Q: A phenylalanine on a loop stands out at this site on a bacterial Pleckstrin homology domain-containing protein from an unclassified Microbacterium. Here are that target and a helical minibinder.

Target: MSGTRVTVTGGNLVVEPKGLDKVWSFTRRIVVPMSAVKGVSVRPAAEVRPRGRRWPGLRLFGKVSGRFLSDGRRQFWNVSGRGDVVIIRLASQPRFDELVLTVDDPSAVAGELHRRGSRG

Starting binder: DPEEERFVREKMEILKELARIVGSAGHGEVRRKLEEYFASPKVERFLELQARYDRLLAEGEVPEELVRELARAGAEFAETVMRILAEAQ

The predicted pose of the binder on its target:
Amino acid sequence: MSGTRVTVTGGNLVVEPKGLDKVWSFTRRIVVPMSAVKGVSVRPAAEVRPRGRRWPGLRLFGKVSGRFLSDGRRQFWNVSGRGDVVIIRLASQPRFDELVLTVDDPSAVAGELHRRGSRG
Amino acid sequence: DPEEERFVREKMEILKELARIVGSAGHGEVRRKLEEYFASPKVERFLELQARYDRLLAEGEVPEELVRELARAGAEFAETVMRILAEAQ
Repeated sequence: MSGTRVTVTGGNLVVEPKGLDKVWSFTRRIVVPMSAVKGVSVRPAAEVRPRGRRWPGLRLFGKVSGRFLSDGRRQFWNVSGRGDVVIIRLASQPRFDELVLTVDDPSAVAGELHRRGSRG
Repeated sequence: DPEEERFVREKMEILKELARIVGSAGHGEVRRKLEEYFASPKVERFLELQARYDRLLAEGEVPEELVRELARAGAEFAETVMRILAEAQ
């Protein structure tokens, strides 16, 4: 099983790589307050590529997983396959400015995050 | 450095979980090979490089050489783990 589970629990965004993606990304989960979420978008995977050469994360067989640095932006990637990805922009977080994630239902995840962000 | 030690311990626990899953699926020899590899100097160094990257990034600057070393070590790590896991077929 691969991909990313994204949920909102107790006012926190919880991002959990599934199965072996925990190994490839060296990340069990990322937890940030919903107040830190500054934007959410959905893009085709083909339009989203790590830019620059400062990316210590894993690139293998169409999988992009782990930590990346692109134009000074600290990114967490967990992208596989050809489906749309969810991009979550964060403010004032110690480790990441942006999360780039393959999820099961990108539109549903983006919609939920927009609704939770509007209320906050 | 306590922060780097905690970082390395957390990442090592992720790797140990993979080995446990493999063993509980009936692949005890593959589990043993994974555990040996994860305890090796190569993996220890890889996790230390990750910790250094994390610290230097927080300080605002990461040397290009460190980024290249991490990319190389990561590719080797992924290839090695996949090779060992293939024996569980």

How does the binder sit?

A: Its first, third and fourth helices surround that residue, the target's Phe26. The site also offers greasy side chains, including Leu20, Val23 and Trp24, and several arginines. Every structure and binding effect here is computed, however believable, and none is measured. All swaps are in the binder, and the starting design is the first running best.

Q: Would a mutant with phenylalanine 77 to glutamine and leucine 85 to isoleucine bind better or worse?

A: Far worse, by prediction, with no reliable pose. In the starting design, Phe77 lies against the target's Val23 and Phe26, and Leu85 against its Leu20. A polar amide and a differently branched side chain may fit this greasy surface poorly, though either could be responsible.

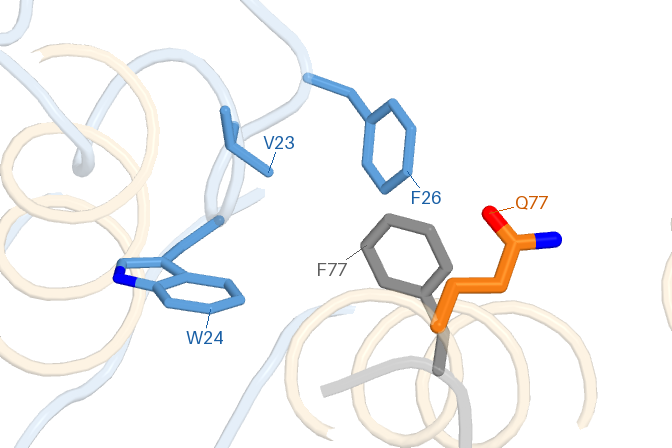
Phenylalanine 77 to glutamine, overlaid on the earlier pose, with the old side chain gray, the new one orange and the target's Val23, Trp24 and Phe26 blue. Dashes in these pictures mark polar contacts in a single prediction; the text follows the consensus of the predictions, so the two can differ.

Q: Is binding impaired by lysine 11 to aspartate with valine 67 to phenylalanine?

A: Yes, it is predicted to be impaired. Aspartate removes a positive charge near the target's Arg67 and Arg95 and still touches Phe26, but lacks lysine's hydrogen bond to that residue's backbone. The new ring at 67 meets the target's Arg53, Arg54 and Pro56, giving up valine's contact with Trp55. Binder Val62 also loses a backbone hydrogen bond to Arg54, so the extra bulk may shift the fit.

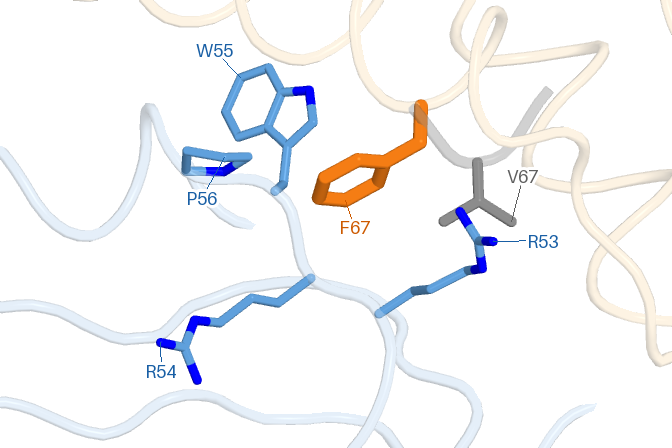
Valine 67 to phenylalanine beside the target's Arg53, Arg54, Trp55 and Pro56.

Q: If built, would leucine 70 to phenylalanine with leucine 85 to valine beat the running best?

A: Probably not; it is predicted to fall far short, without a dependable placement. Binder Leu70 rests on the target's Pro56, where a ring may crowd the loop, while the shorter valine may not reach the target's Leu20.

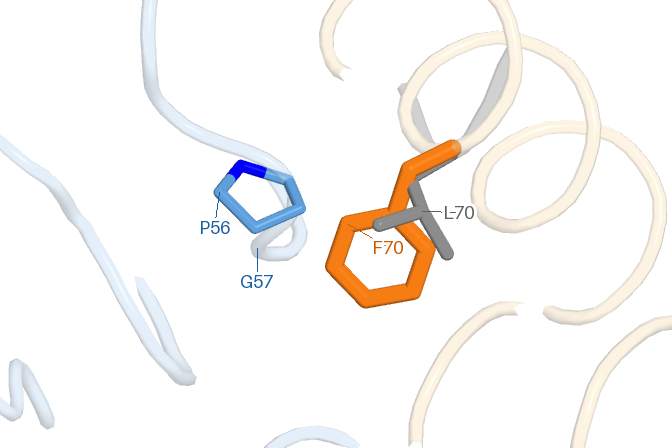
Leucine 70 to phenylalanine, overlaid on the earlier pose near the target's Pro56 and Gly57.

Q: How do lysine 11 to glutamate and leucine 47 to serine affect affinity?

A: Predicted affinity decreases sharply, and the pose becomes uncertain. Both original side chains touch the target's Phe26. Small, polar serine would leave that ring less covered, and an acid at 11 again brings no rescue, despite the target arginines nearby.

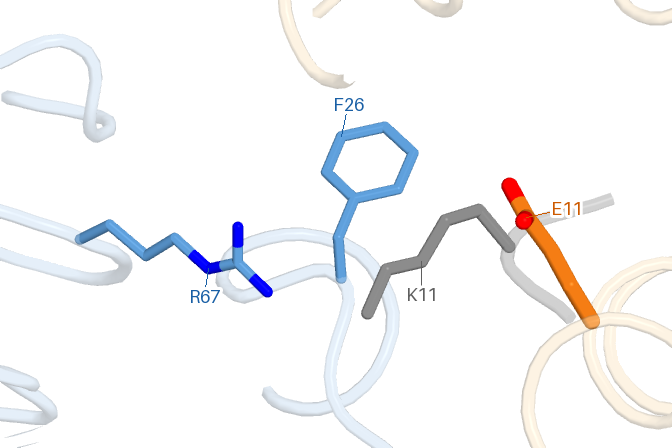
Lysine 11 to glutamate, overlaid on the earlier pose near the target's Phe26 and Arg67.

Q: True or false: glutamate 17 to tryptophan with glutamine 50 to arginine would cost some binding.

A: False; it gains predicted binding and becomes the running best. Position 17 trades a salt bridge with the target's Arg28 for a broad ring against Gly19, Lys22 and Val23. Where glutamine touched the target's Phe26, arginine hydrogen-bonds to the Pro56 backbone. Binder Tyr53 gains a bond to the backbone of the target's Arg67, and binder Leu57 gains contacts, although the hydrogen bonds from Lys11 and Val62 disappear. More buried surface could explain the gain, but the credit belongs to the pair.

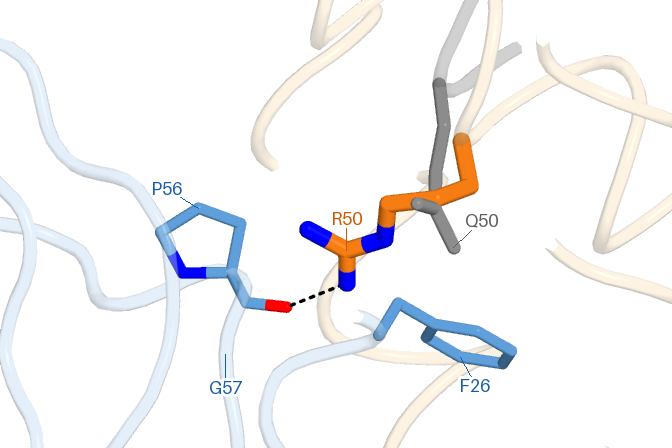
Glutamine 50 to arginine beside the target's Phe26, Pro56 and Gly57.

Q: Does valine 62 to proline with glutamate 79 to proline compromise binding?

A: Yes, severely in the prediction, which finds no convincing pose. The original residues only graze the target's Leu69 and Leu60, respectively, so lost contacts explain little. Proline cannot donate a backbone hydrogen bond, and at 79 it may distort the fourth helix.

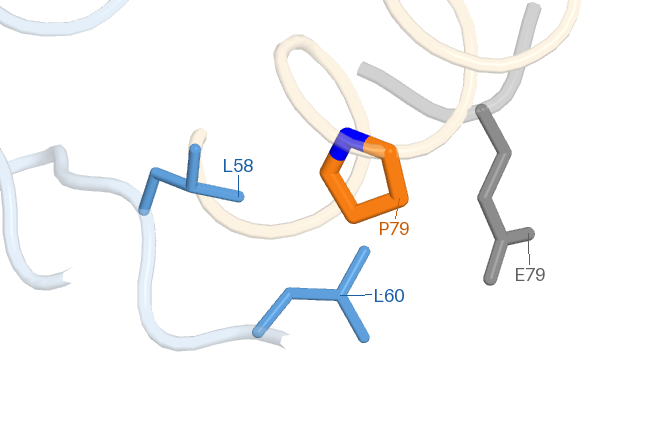
Glutamate 79 to proline near the target's Leu58 and Leu60.

Q: Suppose I order phenylalanine 7 to methionine with leucine 85 to glutamine. Better or worse?

A: Much worse is the expectation, and the binder has no settled position. In the running best, Phe7 leans on the target's Arg95 and Leu85 on its Leu20. Methionine gives up a flat face suited to arginine, while glutamine offers a polar group to a greasy partner.

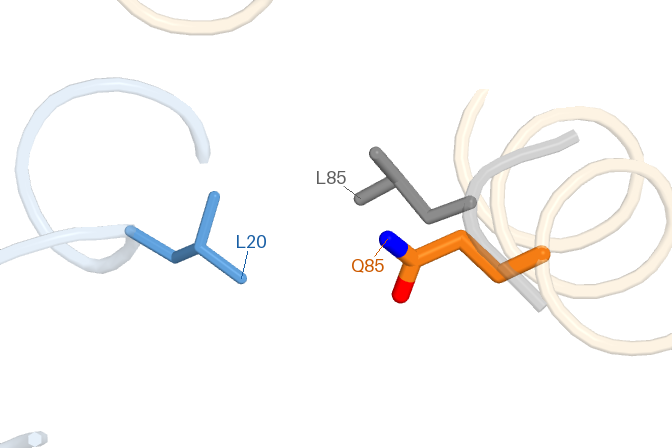
Leucine 85 to glutamine, overlaid on the earlier pose near the target's Leu20.

Q: Would alanine 71 to isoleucine with leucine 85 to isoleucine impair binding?

A: Yes, predicted binding is badly impaired, with no trustworthy pose. Binder Ala71 just brushes the target's Trp55 and Pro56, and there may be no room for more. Isoleucine at 85 stays greasy but branches closer to the backbone, which could spoil the fit against the target's Leu20.

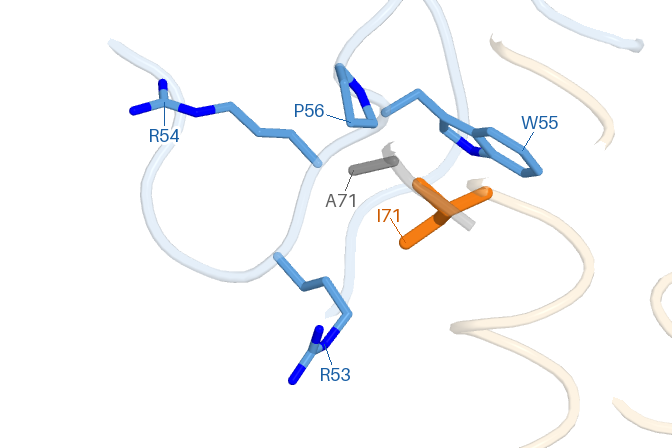
Alanine 71 to isoleucine beside the target's Arg53, Arg54, Trp55 and Pro56.

Q: Would alanine 71 to glycine with valine 81 to lysine outdo the running best?

A: Probably not; it is modelled as far weaker and cannot be placed reliably. Binder Val81 sits against the target's Trp24, where lysine might bury a charge. Glycine removes little contact but tends to loosen a helix.

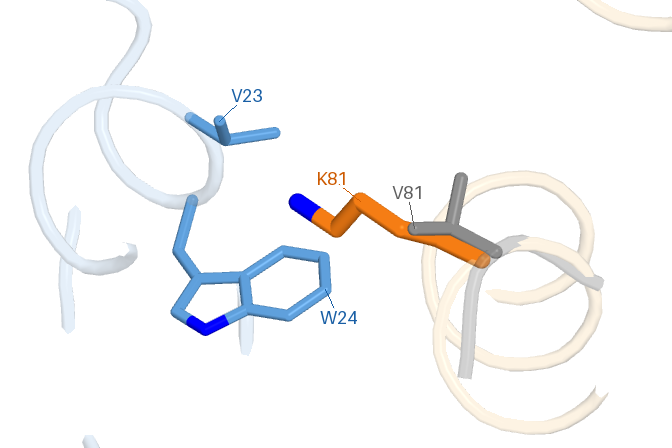
Valine 81 to lysine, overlaid on the earlier pose near the target's Val23 and Trp24.

Q: Evaluate tryptophan 17 to glutamate with arginine 50 to serine.

A: Computed affinity falls steeply, and no clear pose emerges. The swaps remove the ring lying on the target's Gly19, Lys22 and Val23, and the side chain that bonds to its Pro56 backbone. This mutant differs from the starting design only in having serine for glutamine at 50, which suggests serine is too short there.

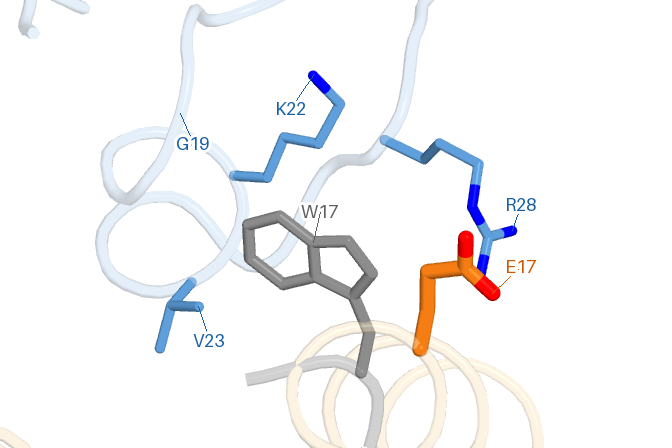
Tryptophan 17 to glutamate beside the target's Gly19, Lys22, Val23 and Arg28.

Q: True or false: leucine 18 to valine with glutamate 64 to leucine would sacrifice binding.

A: True; much of the predicted binding is lost, along with a credible pose. Binder Leu18 reaches the target's Leu20 and Val23, which valine may struggle to do. Leucine at 64 cannot replace glutamate's salt bridge to the target's Arg54.

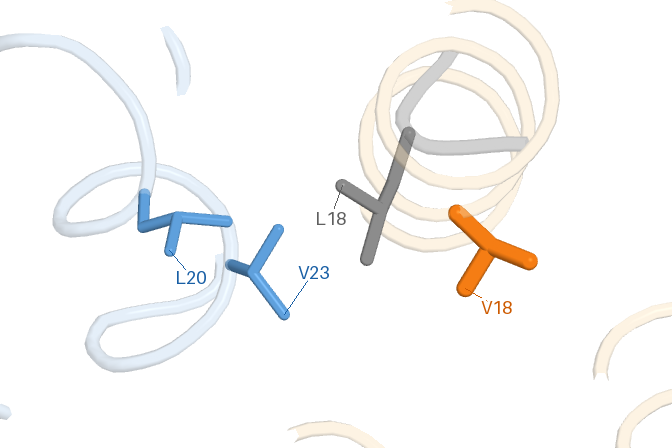
Leucine 18 to valine, overlaid on the earlier pose near the target's Leu20 and Val23.

Q: Does leucine 18 to valine compromise binding when paired with leucine 85 to valine?

A: Yes, heavily by prediction, leaving the placement in doubt. These leucines meet the target's Leu20 from different helices. Shortening both plausibly opens a gap around it, even though the surface stays hydrophobic.

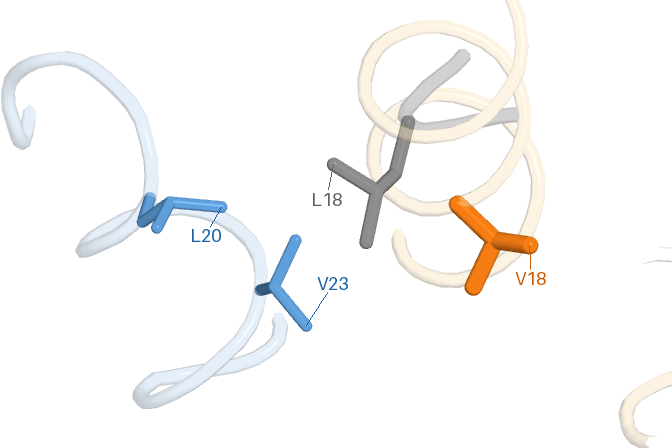
Leucine 18 to valine, overlaid on the earlier pose with the target's Leu20 and Val23.

Q: Is alanine 78 to valine with valine 81 to isoleucine better or worse than the running best?

A: Predicted binding drops a long way, with no firm pose. Both original residues touch the target's Trp24. Each swap adds bulk, so the likely trouble is crowding against that ring.

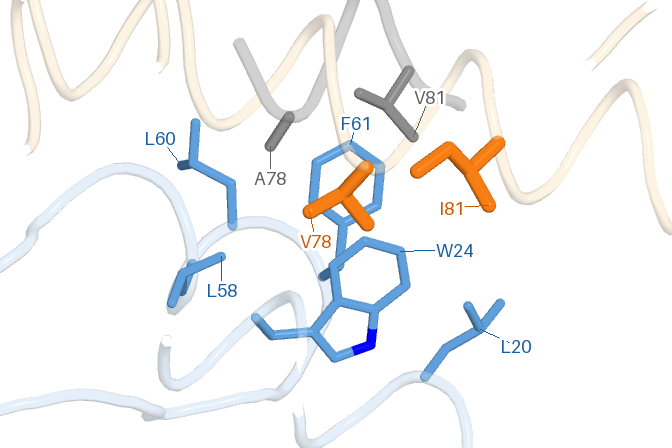
Alanine 78 to valine and valine 81 to isoleucine near the target's Leu20, Trp24, Leu58, Leu60 and Phe61.

Q: Is binding harmed by leucine 47 to phenylalanine with phenylalanine 77 to leucine?

A: Yes, greatly in the model, which yields no dependable arrangement. Both positions border the target's Phe26, and 77 also touches its Val23. Moving the ring between helices preserves overall composition but probably changes the pocket's shape.

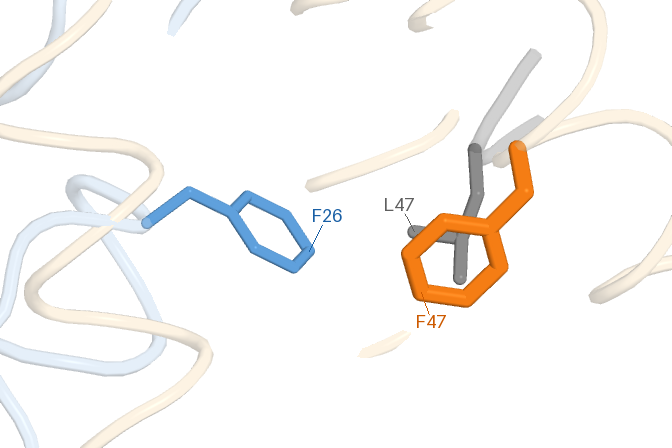
Leucine 47 to phenylalanine, overlaid on the earlier pose near the target's Phe26.

Q: Assuming phenylalanine 46 to histidine with tyrosine 53 to histidine were built, would it beat the running best?

A: Most likely yes, by prediction, and it becomes the running best. His46 keeps the contact with the target's Phe26. His53 still lies against the target's Pro56 and Arg67, though without tyrosine's hydrogen bond to the Arg67 backbone. Elsewhere, binder Ile14 regains the target's Lys22, while binder Met82 loses its Phe61. Smaller, more polar rings seem acceptable here, but the contacts don't explain the improvement.

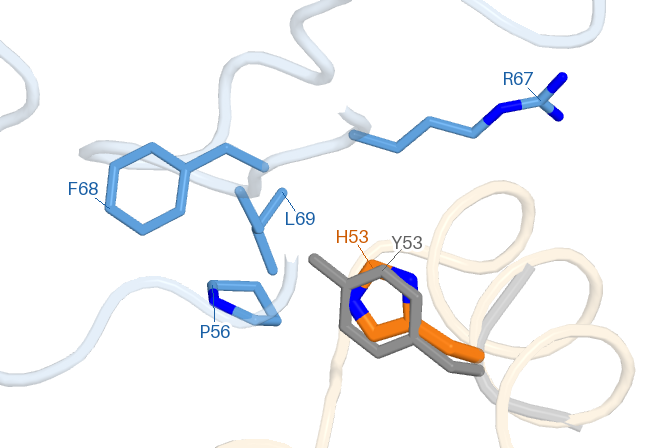
Tyrosine 53 to histidine beside the target's Pro56, Arg67, Phe68 and Leu69.

Q: What do arginine 50 to histidine and phenylalanine 77 to valine do to affinity?

A: There is no discernible effect on predicted affinity, so the running best stays. His50 touches the target's Phe26, as arginine does in the running best, but loses the bond to Pro56. Val77 makes no consistent target contact, while binder Glu79 picks up the target's Leu60. Neither that bond nor the ring at 77 appears essential in this setting, a caution against blaming position 77 alone for earlier losses.

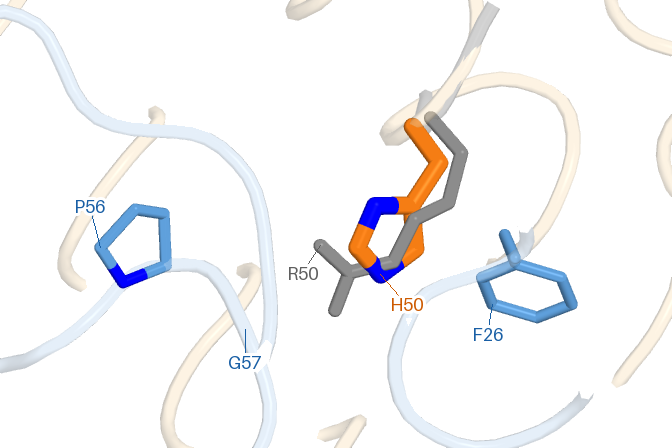
Arginine 50 to histidine beside the target's Phe26, Pro56 and Gly57.

Q: Which design is best overall?

A: The one combining glutamate 17 to tryptophan, phenylalanine 46 to histidine, glutamine 50 to arginine and tyrosine 53 to histidine. It is predicted to bind far better than the start, with a confidently modelled interface.

Final binder: DPEEERFVREKMEILKWLARIVGSAGHGEVRRKLEEYFASPKVERHLELRARHDRLLAEGEVPEELVRELARAGAEFAETVMRILAEAQ

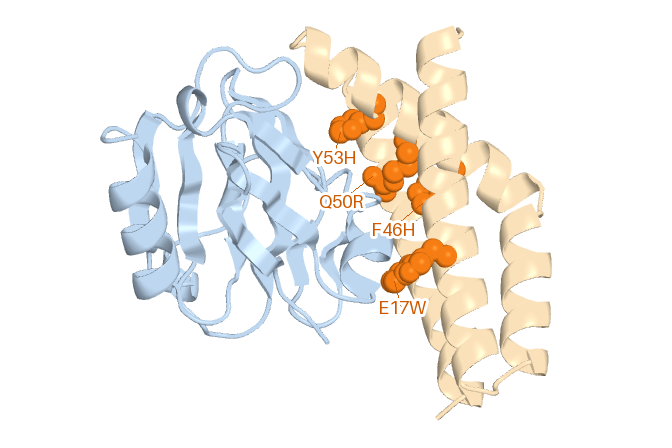
The final complex, with the target pale blue, the binder pale orange and side chains that differ from the start as orange spheres.

Q: What does this target want from a binder?

A: The predictions favor enclosing the target's Phe26 with binder Lys11, Ile14, His46, Leu47, Arg50 and Phe77, although histidine at 50 with valine at 77 does about as well. They favor tryptophan at 17 against the target's Gly19 and Lys22, leucines at 18 and 85 around its Leu20, and compact Ala78 and Val81, with Met82, near its Trp24.

Along the target's Pro56 loop and the neighboring strand, they favor His53 and modest hydrophobic side chains: Leu57, Val67, Leu70 and Ala71. Acids belong where they form salt bridges, with binder Asp54 meeting the target's Arg67 and Glu64 meeting its Arg53 in the final model.

They disfavor shortened leucines, serine at 47 or 50, acids at 11, extra bulk or charge against Trp24, and proline within the fourth helix. Because the swaps come in pairs, most of these single-position preferences remain inferences.